Q: The target is the single-stranded DNA-binding protein of Helcococcus.

Target: MNNVVLMGRLTRTPELRYLQGSNRAYIRLNIAVEKNLSKDKKQELESKGMPTADFINCVCWGTLAENIAKFVDKGSRIIINGSIQTGSYEKDGQKIYTTDVLIHNSEFIDWKNSNNGIDQTQGYKDDHNQTDSFEYTAEYNPVDDNRIPF

Starting binder: GYSYLKRIAEPYIEQIREAEDAEQRYYLYQDYVFFVMDLFEENPDDFSEEEIEEAKQEAAEEAEKYGFDFENTLSNFEESQ

In silico complex, binder last:
């Protein structure tokens, strides 16, 4: 079994790429995942200029990559589900192994332009899956249970 | 066709050759393999099986120049489908 779930923040602006001659999008990401540290330990590391997060390289393909580039920005929180892929290359006569997360699914927490019609109504925890279809009702549903979404 | 593939793949081969360091070269090589295989997936009627195997052989030869693992890279692409 090879399955990873991470929640973290993008460390740089996502750059959507298309391979020359191809219509399939991809994106390479790096996600800062907070270490599980006590408040005191976190403050200690910060005072020494040491990182308090783990930085995880990820790759994503297709419509989900397009959605990440469209809806998520540097510093935004994101939840991803994926699998670990490895590779290797040589440097100075030594083999260096790479580790990357292939993203299968994602949920966006901090949306770029989050007011585009999901302002409410359906609980605002809308699960944007990997599709960019966003045809949910933008409507107007003020009164139901207000903050008890569906 | 295969001659078209070689022409549009040439920039990837050049970028791999000119990479600044071994890590960059590896990820550029991965992009090259992913580009070639995705082109076949998106255009199933444009390439014969012989052309596909020739392209895979060329990608394997490119891997050997730099100590990369073509079969592992290919399996990573297949998982991403």
């Amino acid at each position: 079994m090879n399955n990873v779930v991470l929640m973290g923040r993008l460390t740089r602006t996502p750059e959507l790429r298309y391979l020359q001659g191809s219509n399939r999008a991809y994106i390479r990401l790096n996600i800062a995942v907070e270490k599980n540290l006590s408040k005191d330990k976190k403050q200690e590391l910060e005072s020494k200029g040491m990182p308090t997060a783990d930085f995880i390289n990820c790759v994503c393909w297709g419509t989900l990559a397009e959605n990440i580039a469209k809806f998520v920005d540097k510093g935004s929180r994101i939840i991803i589900n994926g699998s670990i892929q490895t590779g290797s290359y040589e440097k100075d006569g030594q083999k260096i192994y790479t580790t990357d997360v292939l993203i299968h699914n994602s949920e966006f927490i901090d949306w770029k332009n989050s007011n585009n019609g999901i302002d409410q109504t359906q609980g605002y925890k809308d699960d944007h899956n990997q599709t960019d279809s966003f045809e949910y009702t933008a409507e107007y549903n003020p009164v139901d249970d207000n903050r008890i979404p569906f | 066709g295969y001659s078209y593939l070689k022409r549009i793949a040439e920039p990837y081969i050049e970028q791999i050759r000119e990479a600044e360091d071994a890590e960059q070269r590896y990820y550029l090589y991965q992009d090259y393999v992913f580009f070639v295989m995705d082109l076949f997936e998106e255009n199933p009627d444009d390439f014969s099986e012989e052309e596909i195997e020739e392209a895979k052989q060329e990608a394997a030869e490119e891997a050997e120049k730099y100590g990369f693992d073509f079969e592992n890279t290919l399996s990573n692409f297949e998982e991403s489908q």

A: Every structure and outcome here is computed, with no laboratory measurement behind it.

Q: What do F34Q, N72Y and F77V do?

A: Predicted affinity falls sharply, and no reliable pose remains. The binder's Phe34, in helix 2, originally rests on target Trp61, while its Asn72, in helix 4, hydrogen-bonds to the target's Thr86 backbone. Its Phe77 only grazes the target. Any of these replacements could be responsible.

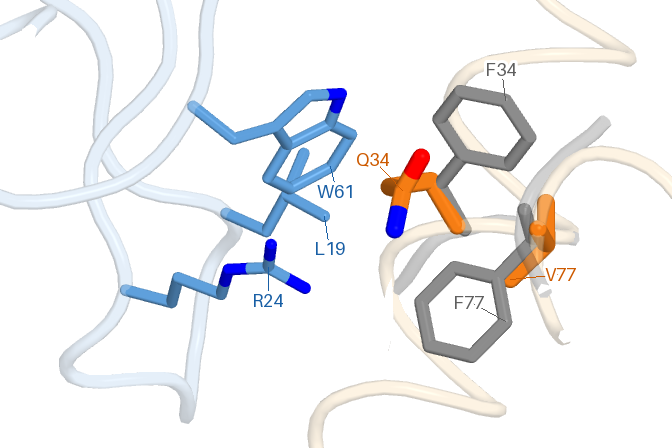
F34Q and F77V are overlaid on the earlier pose near target Leu19, Arg24 and Trp61, with old side chains gray, new ones orange and target residues blue. Each close-up shows one of several predicted models, with close polar atoms joined by dashes; the discussion ignores those that don't recur across predictions.

Q: How about N76T, E79Y and Q81E?

A: Predicted affinity falls. The binder shifts, and its positions 76 and 79 in helix 4 give up hydrogen bonds to target Ser83, Gln85 and Thr86. Binder Thr76 reaches target Val59 and Trp61 instead, while Glu81 loses glutamine's bond to target Arg24.

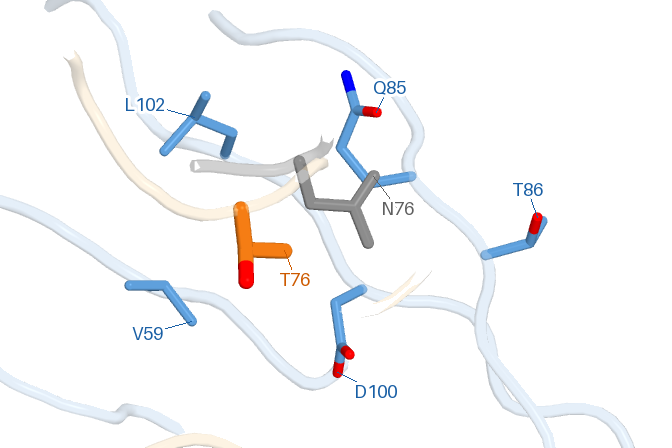
N76T is shown with target Val59, Gln85 and Thr86.

Q: And Y26P with Y27M?

A: The fall in predicted affinity is large, with no dependable pose. These helix 2 tyrosines normally cover target Tyr89, Thr98 and Asp100. Both rings disappear, and proline may also distort the helix.

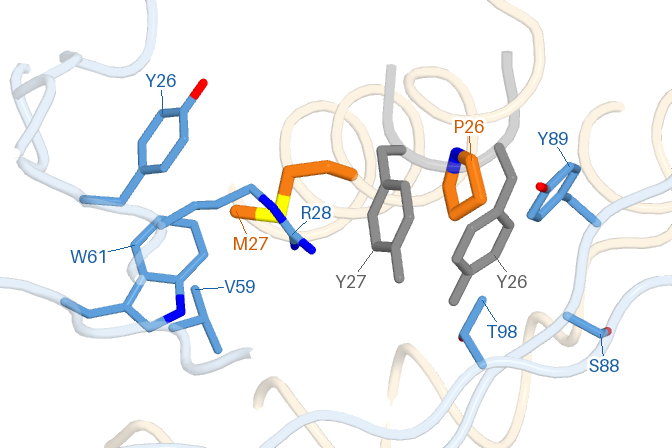
Y26P and Y27M appear with target Tyr26, Tyr89 and Thr98.

Q: What happens with A22V and Y26Q?

A: Predicted affinity falls steeply, and the placement becomes uncertain. In the baseline, binder Ala22 and Tyr26 both lie against target Tyr89. Losing the ring is a plausible cause, though valine's added bulk may contribute.

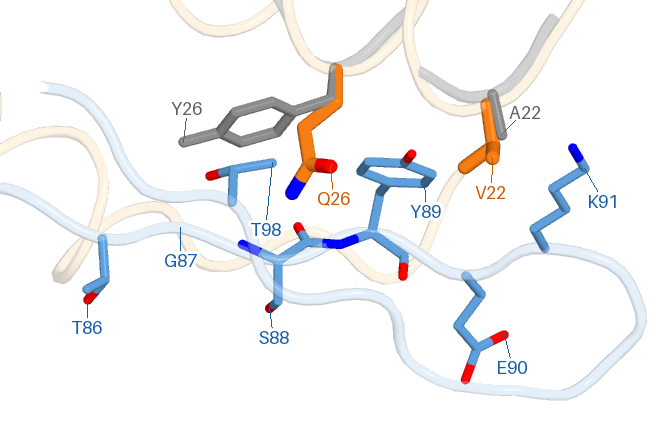
A22V and Y26Q are overlaid on the earlier pose near target Tyr89 and Thr98.

Q: What about Y27F, F34N and D38E?

A: This design's predicted affinity falls. Helix 2 loses Phe34's packing on target Trp61 and Asp38's bonds to target Ser22 and Arg24, and neither replacement holds a contact. In the shifted pose, binder Phe27 meets target Tyr26, Val59 and Trp61.

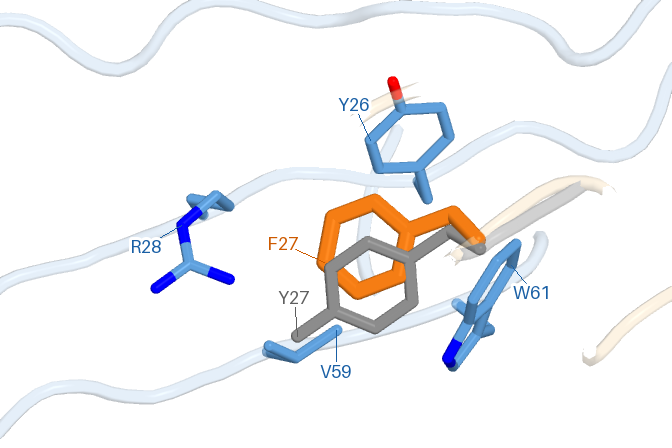
Y27F is shown with target Tyr26, Val59 and Trp61, the old binder laid onto the new pose.

Q: Suppose Y27F comes with D31E?

A: Predicted affinity holds about level, so the starting design remains the baseline. Binder Phe27 lacks the hydroxyl that bonded to target Asp100 and leans on target Arg28. Binder Glu31 loses aspartate's salt bridge to that arginine, but keeps the bond to target Tyr26 and adds packing there and on Leu19. These exchanges may cancel.

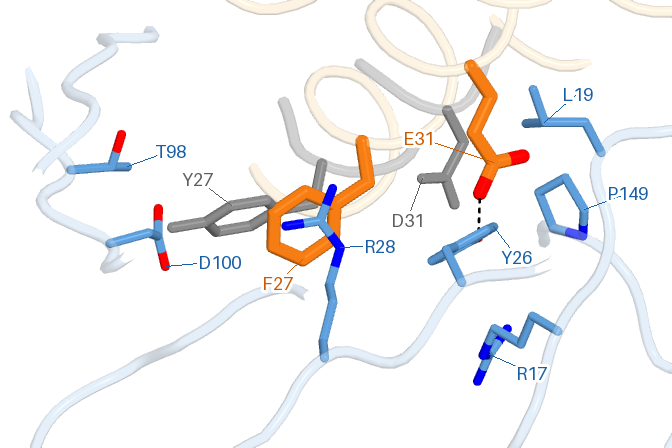
D31E and Y27F appear with target Leu19, Tyr26, Arg28 and Asp100.

Q: What comes of D31N, N76R and E79G?

A: There is a large fall in predicted affinity, and no trustworthy pose. Binder Asn31 lacks the charge that paired with target Arg28, and both helix 4 side chains that met target Gln85 are replaced. Their separate effects are unknown.

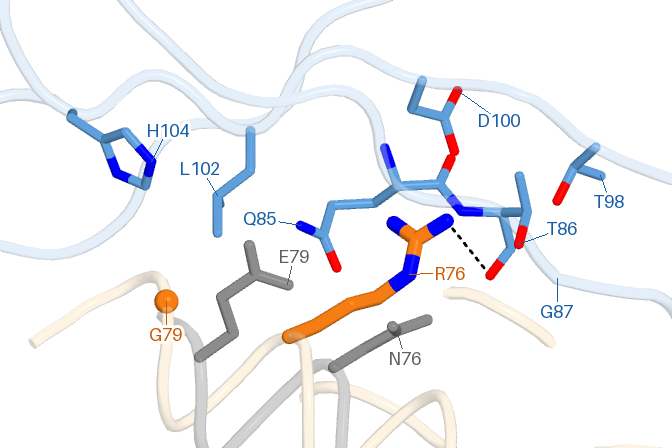
N76R and E79G are drawn with target Gln85, Thr86 and Leu102.

Q: And A19T with D31L?

A: Predicted affinity rises, making this the baseline. The pose shifts, and binder Leu31 trades aspartate's polar bonds for packing on target Leu19, Arg24, Ala25, Tyr26 and Trp61. That largely hydrophobic patch plausibly suits leucine. Binder Thr19, in a loop, has no lasting contact, though an indirect effect is possible.

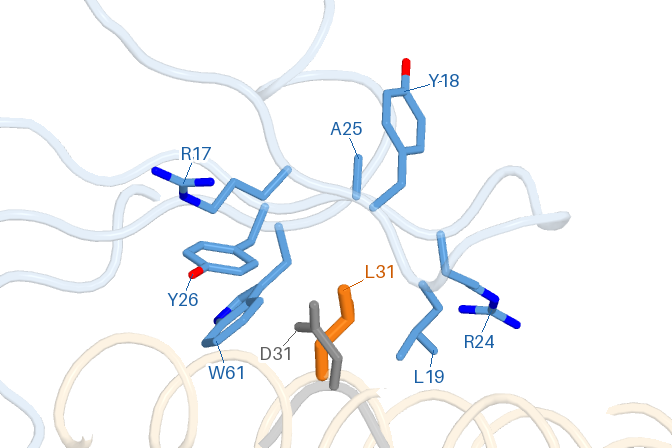
D31L is shown with target Leu19, Tyr26 and Trp61, the old binder laid onto the new pose.

Q: How do E23G, F34Y and F68A fare?

A: Predicted affinity rises, and all are carried forward. Binder Tyr34 keeps a ring against target Trp61. Binder Gly23 loses a salt bridge to target Arg28, and both it and the loop residue Ala68 now only brush target Tyr89. The contacts do not explain the gain.

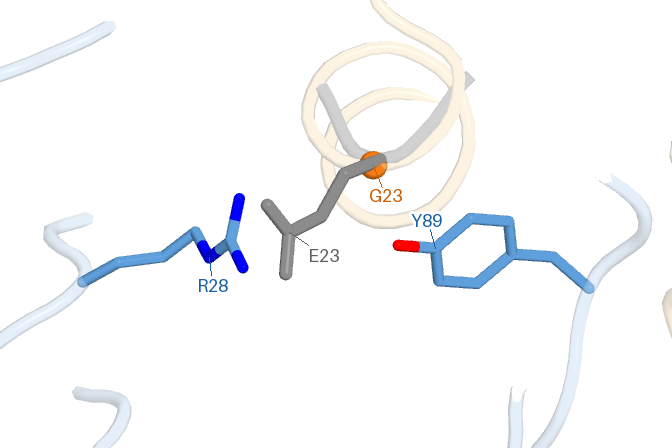
E23G appears with target Arg28 and Tyr89.

Q: What about Y12R and S80K?

A: Predicted affinity falls a long way, leaving no convincing pose. The baseline's Tyr12, in helix 1, lies on target Leu19 and Ser22, while its Ser80 only skims target Leu102. Losing the ring or adding positive charges could be the cause.

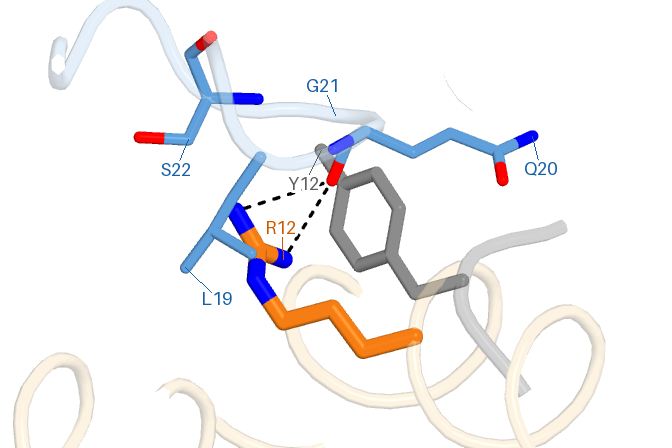
Y12R is drawn with target Leu19, Gln20 and Ser22.

Q: And A22R with L31F?

A: Predicted affinity falls sharply. Binder Arg22 keeps alanine's contacts with target Tyr89 and Lys91 and adds a bond to the Glu90 backbone. Binder Phe31 leaves target Leu19, Arg24 and Ala25 for Tyr26 and Val59, still touching Trp61. The ring may fit less well than leucine, but it is not tested alone.

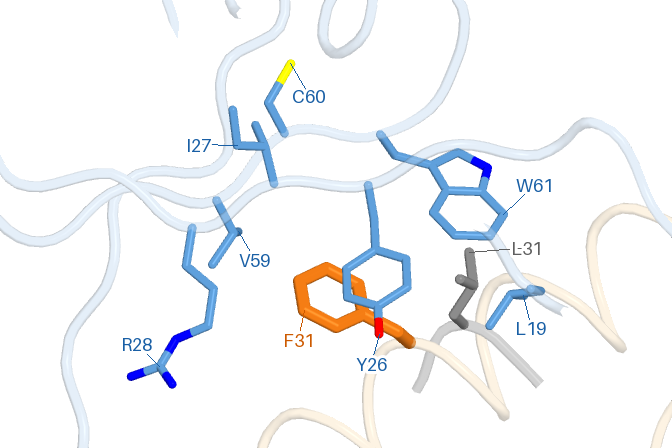
L31F is shown with target Leu19, Tyr26, Val59 and Trp61.

Q: What do Q15N and Q30Y do?

A: They bring a steep fall in predicted affinity, with no reliable pose. The baseline's Gln15, in helix 1, bonds to the backbone of target Tyr18 and Gln20, and its Gln30 rests on target Trp61. Asparagine may reach poorly, or tyrosine may crowd the interface.

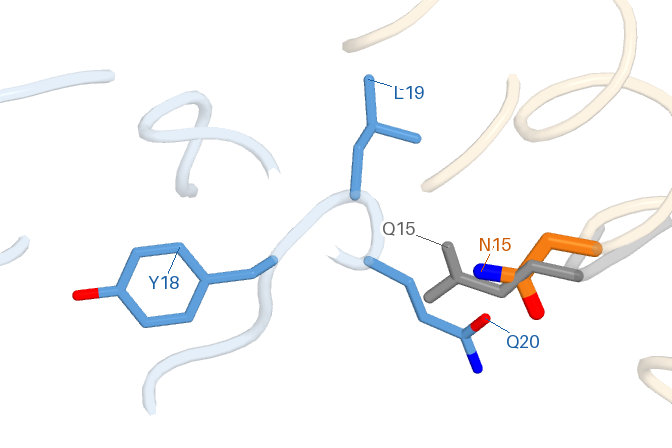
Q15N is overlaid on the earlier pose beside target Tyr18, Leu19 and Gln20.

Q: How about Q15K, Y27W and L39M?

A: Predicted affinity rises, and this design becomes the baseline. In a shifted pose, binder Trp27 loses the bond to target Asp100 but keeps packing on Tyr26, Arg28 and Val59, a surface that may suit a broad ring. Binder Met39 newly touches target Ser22. Binder Lys15 loses glutamine's contacts, so those appear dispensable here.

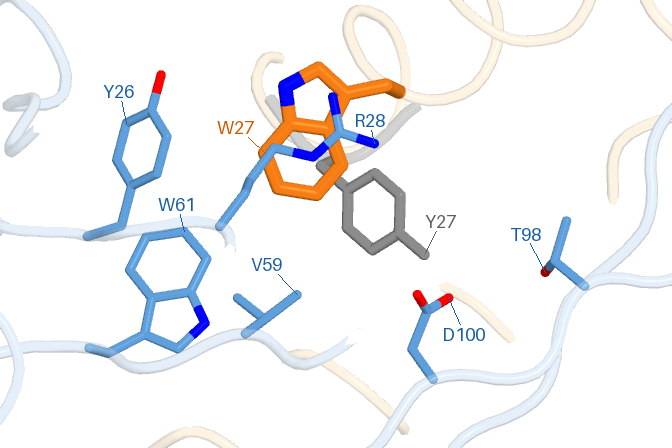
Y27W appears with target Tyr26, Arg28, Val59 and Asp100.

Q: What happens with W27Y, D38L and N72S?

A: Predicted affinity falls as the pose moves. Binder Tyr27 bonds to target Tyr26 but misses Val59. Binder Leu38 still touches target Arg24, without aspartate's salt bridge or its bond to target Ser22. Binder Ser72 loses the bond to the target's Thr86 backbone. Each loss could contribute.

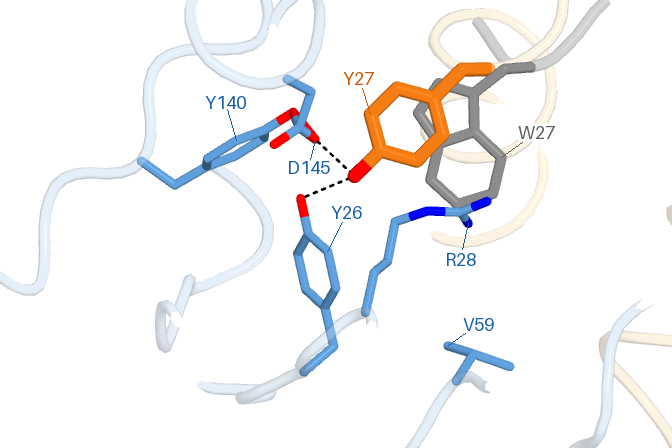
W27Y is drawn with target Tyr26, Arg28 and Val59.

Q: And Y12E with F77A?

A: The fall in predicted affinity is large, and the pose is unresolved. Glutamate cannot donate the hydrogen bond that binder Tyr12 makes to the target's Gln20 backbone. Binder Phe77 hardly meets the target, but might support the binder's fold.

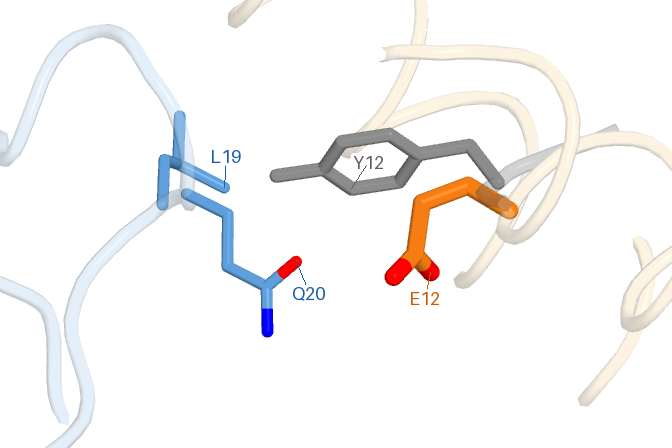
Y12E is overlaid on the earlier pose near target Leu19 and Gln20.

Q: What about P11E and L28I?

A: Predicted affinity rises, and both join the baseline. Binder Glu11 bonds to target Gln20, where proline made no lasting contact, and binder Tyr4 and Ile8 now reach the same target loop. Removing proline may help helix 1 settle. Binder position 28 has no stable contact before or after, and its share is unknown.

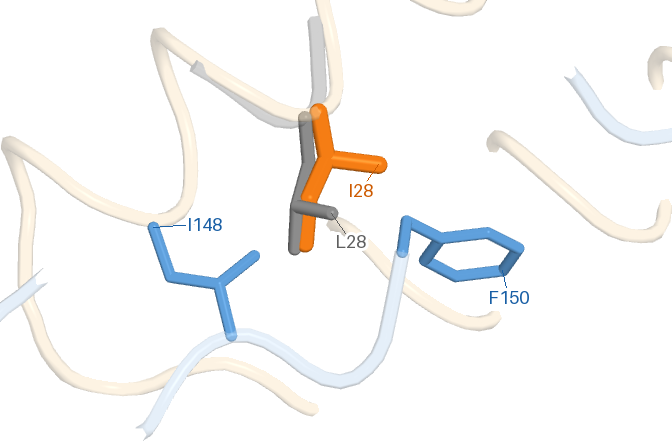
L28I is shown with target Ile148 and Phe150.

Q: How do G23V and E79A fare?

A: Predicted affinity falls. Binder Val23 gains packing on target Tyr89 and Asn146, but Ala79 cannot keep glutamate's hydrogen bond to target Gln85, and binder Trp27 leaves target Val59. The losses may outweigh the new packing.

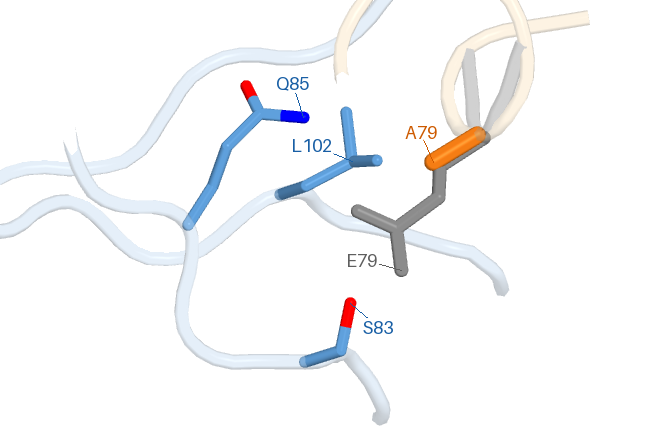
E79A appears with target Ser83, Gln85 and Leu102.

Q: And D46E, E51Q and N72Q?

A: Predicted affinity is essentially unchanged, so the baseline stays. Binder positions 46 and 51, in a loop and helix 3, make no lasting target contact. Binder Gln72 preserves asparagine's bond to the target's Thr86 backbone and adds one to its side chain, suggesting either amide serves.

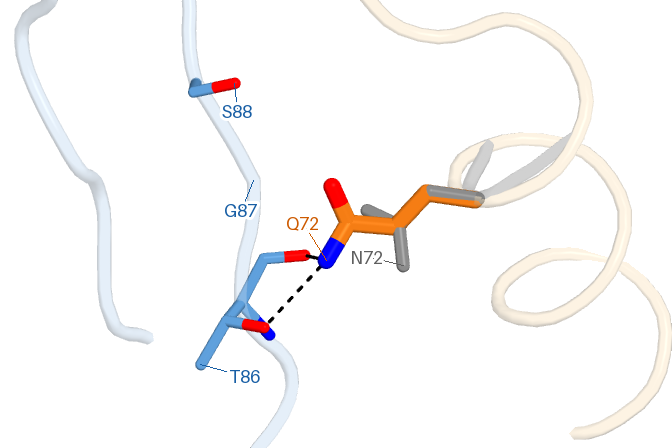
N72Q is drawn with target Thr86, Gly87 and Ser88.

Q: What do Y4K, E61G and Y66L do?

A: Predicted affinity rises, and all are kept, though the contacts do not show why. Binder Lys4 loses tyrosine's hold on target Gly21. In helix 3, position 61 stays clear of the target, and Leu66 retains a backbone-to-backbone bond with target Glu90.

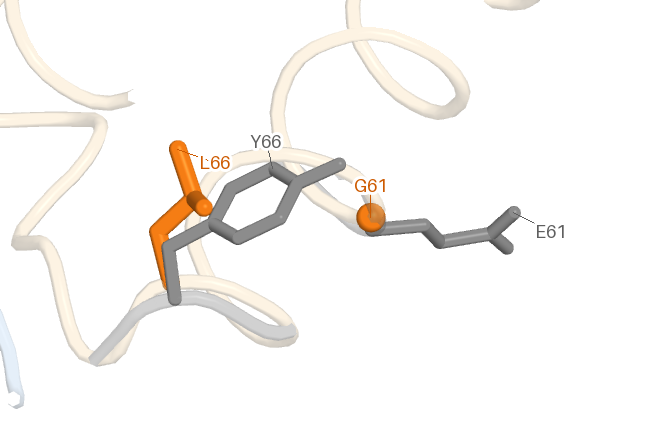
Y66L and E61G are shown with no target residue close enough to draw.

Q: Which design is best overall?

A: That last one, with a confidently modelled interface and predicted affinity far above the start.

Final binder: GYSKLKRIAEEYIEKIRETEDAGQRYWIYQLYVYFVMDMFEENPDDFSEEEIEEAKQEAAGEAEKLGADFENTLSNFEESQ

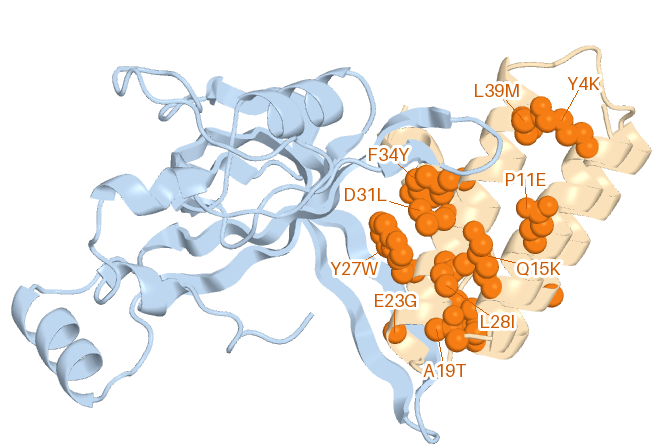
The final complex shows the target pale blue, the binder pale orange and side chains changed from the start as orange spheres.

Q: What does this target want from a binder?

A: The predictions favor a hydrophobic, aromatic face on helix 2: Tyr26 against target Tyr89 and Thr98, Trp27 over target Tyr26, Arg28 and Val59, Leu31 and Phe35 on target Leu19, and a ring at 34 on target Trp61. Small Ala22 sits against target Tyr89.

Around that face they favor hydrogen-bonding side chains. Binder Glu11 and Tyr12 hold target Gln20, and Asp38 pairs with target Ser22 and Arg24. In helix 4, an amide at 72, Asn76 and Glu79 engage target Gln85 and Thr86, while Ser80 meets target Arg24.

They disfavor losing the binder's rings at 12, 26, 34 or 77, putting phenylalanine at 31, or replacing Asp38, Asn76 or Glu79. Since every design combines replacements, each of these preferences is an inference.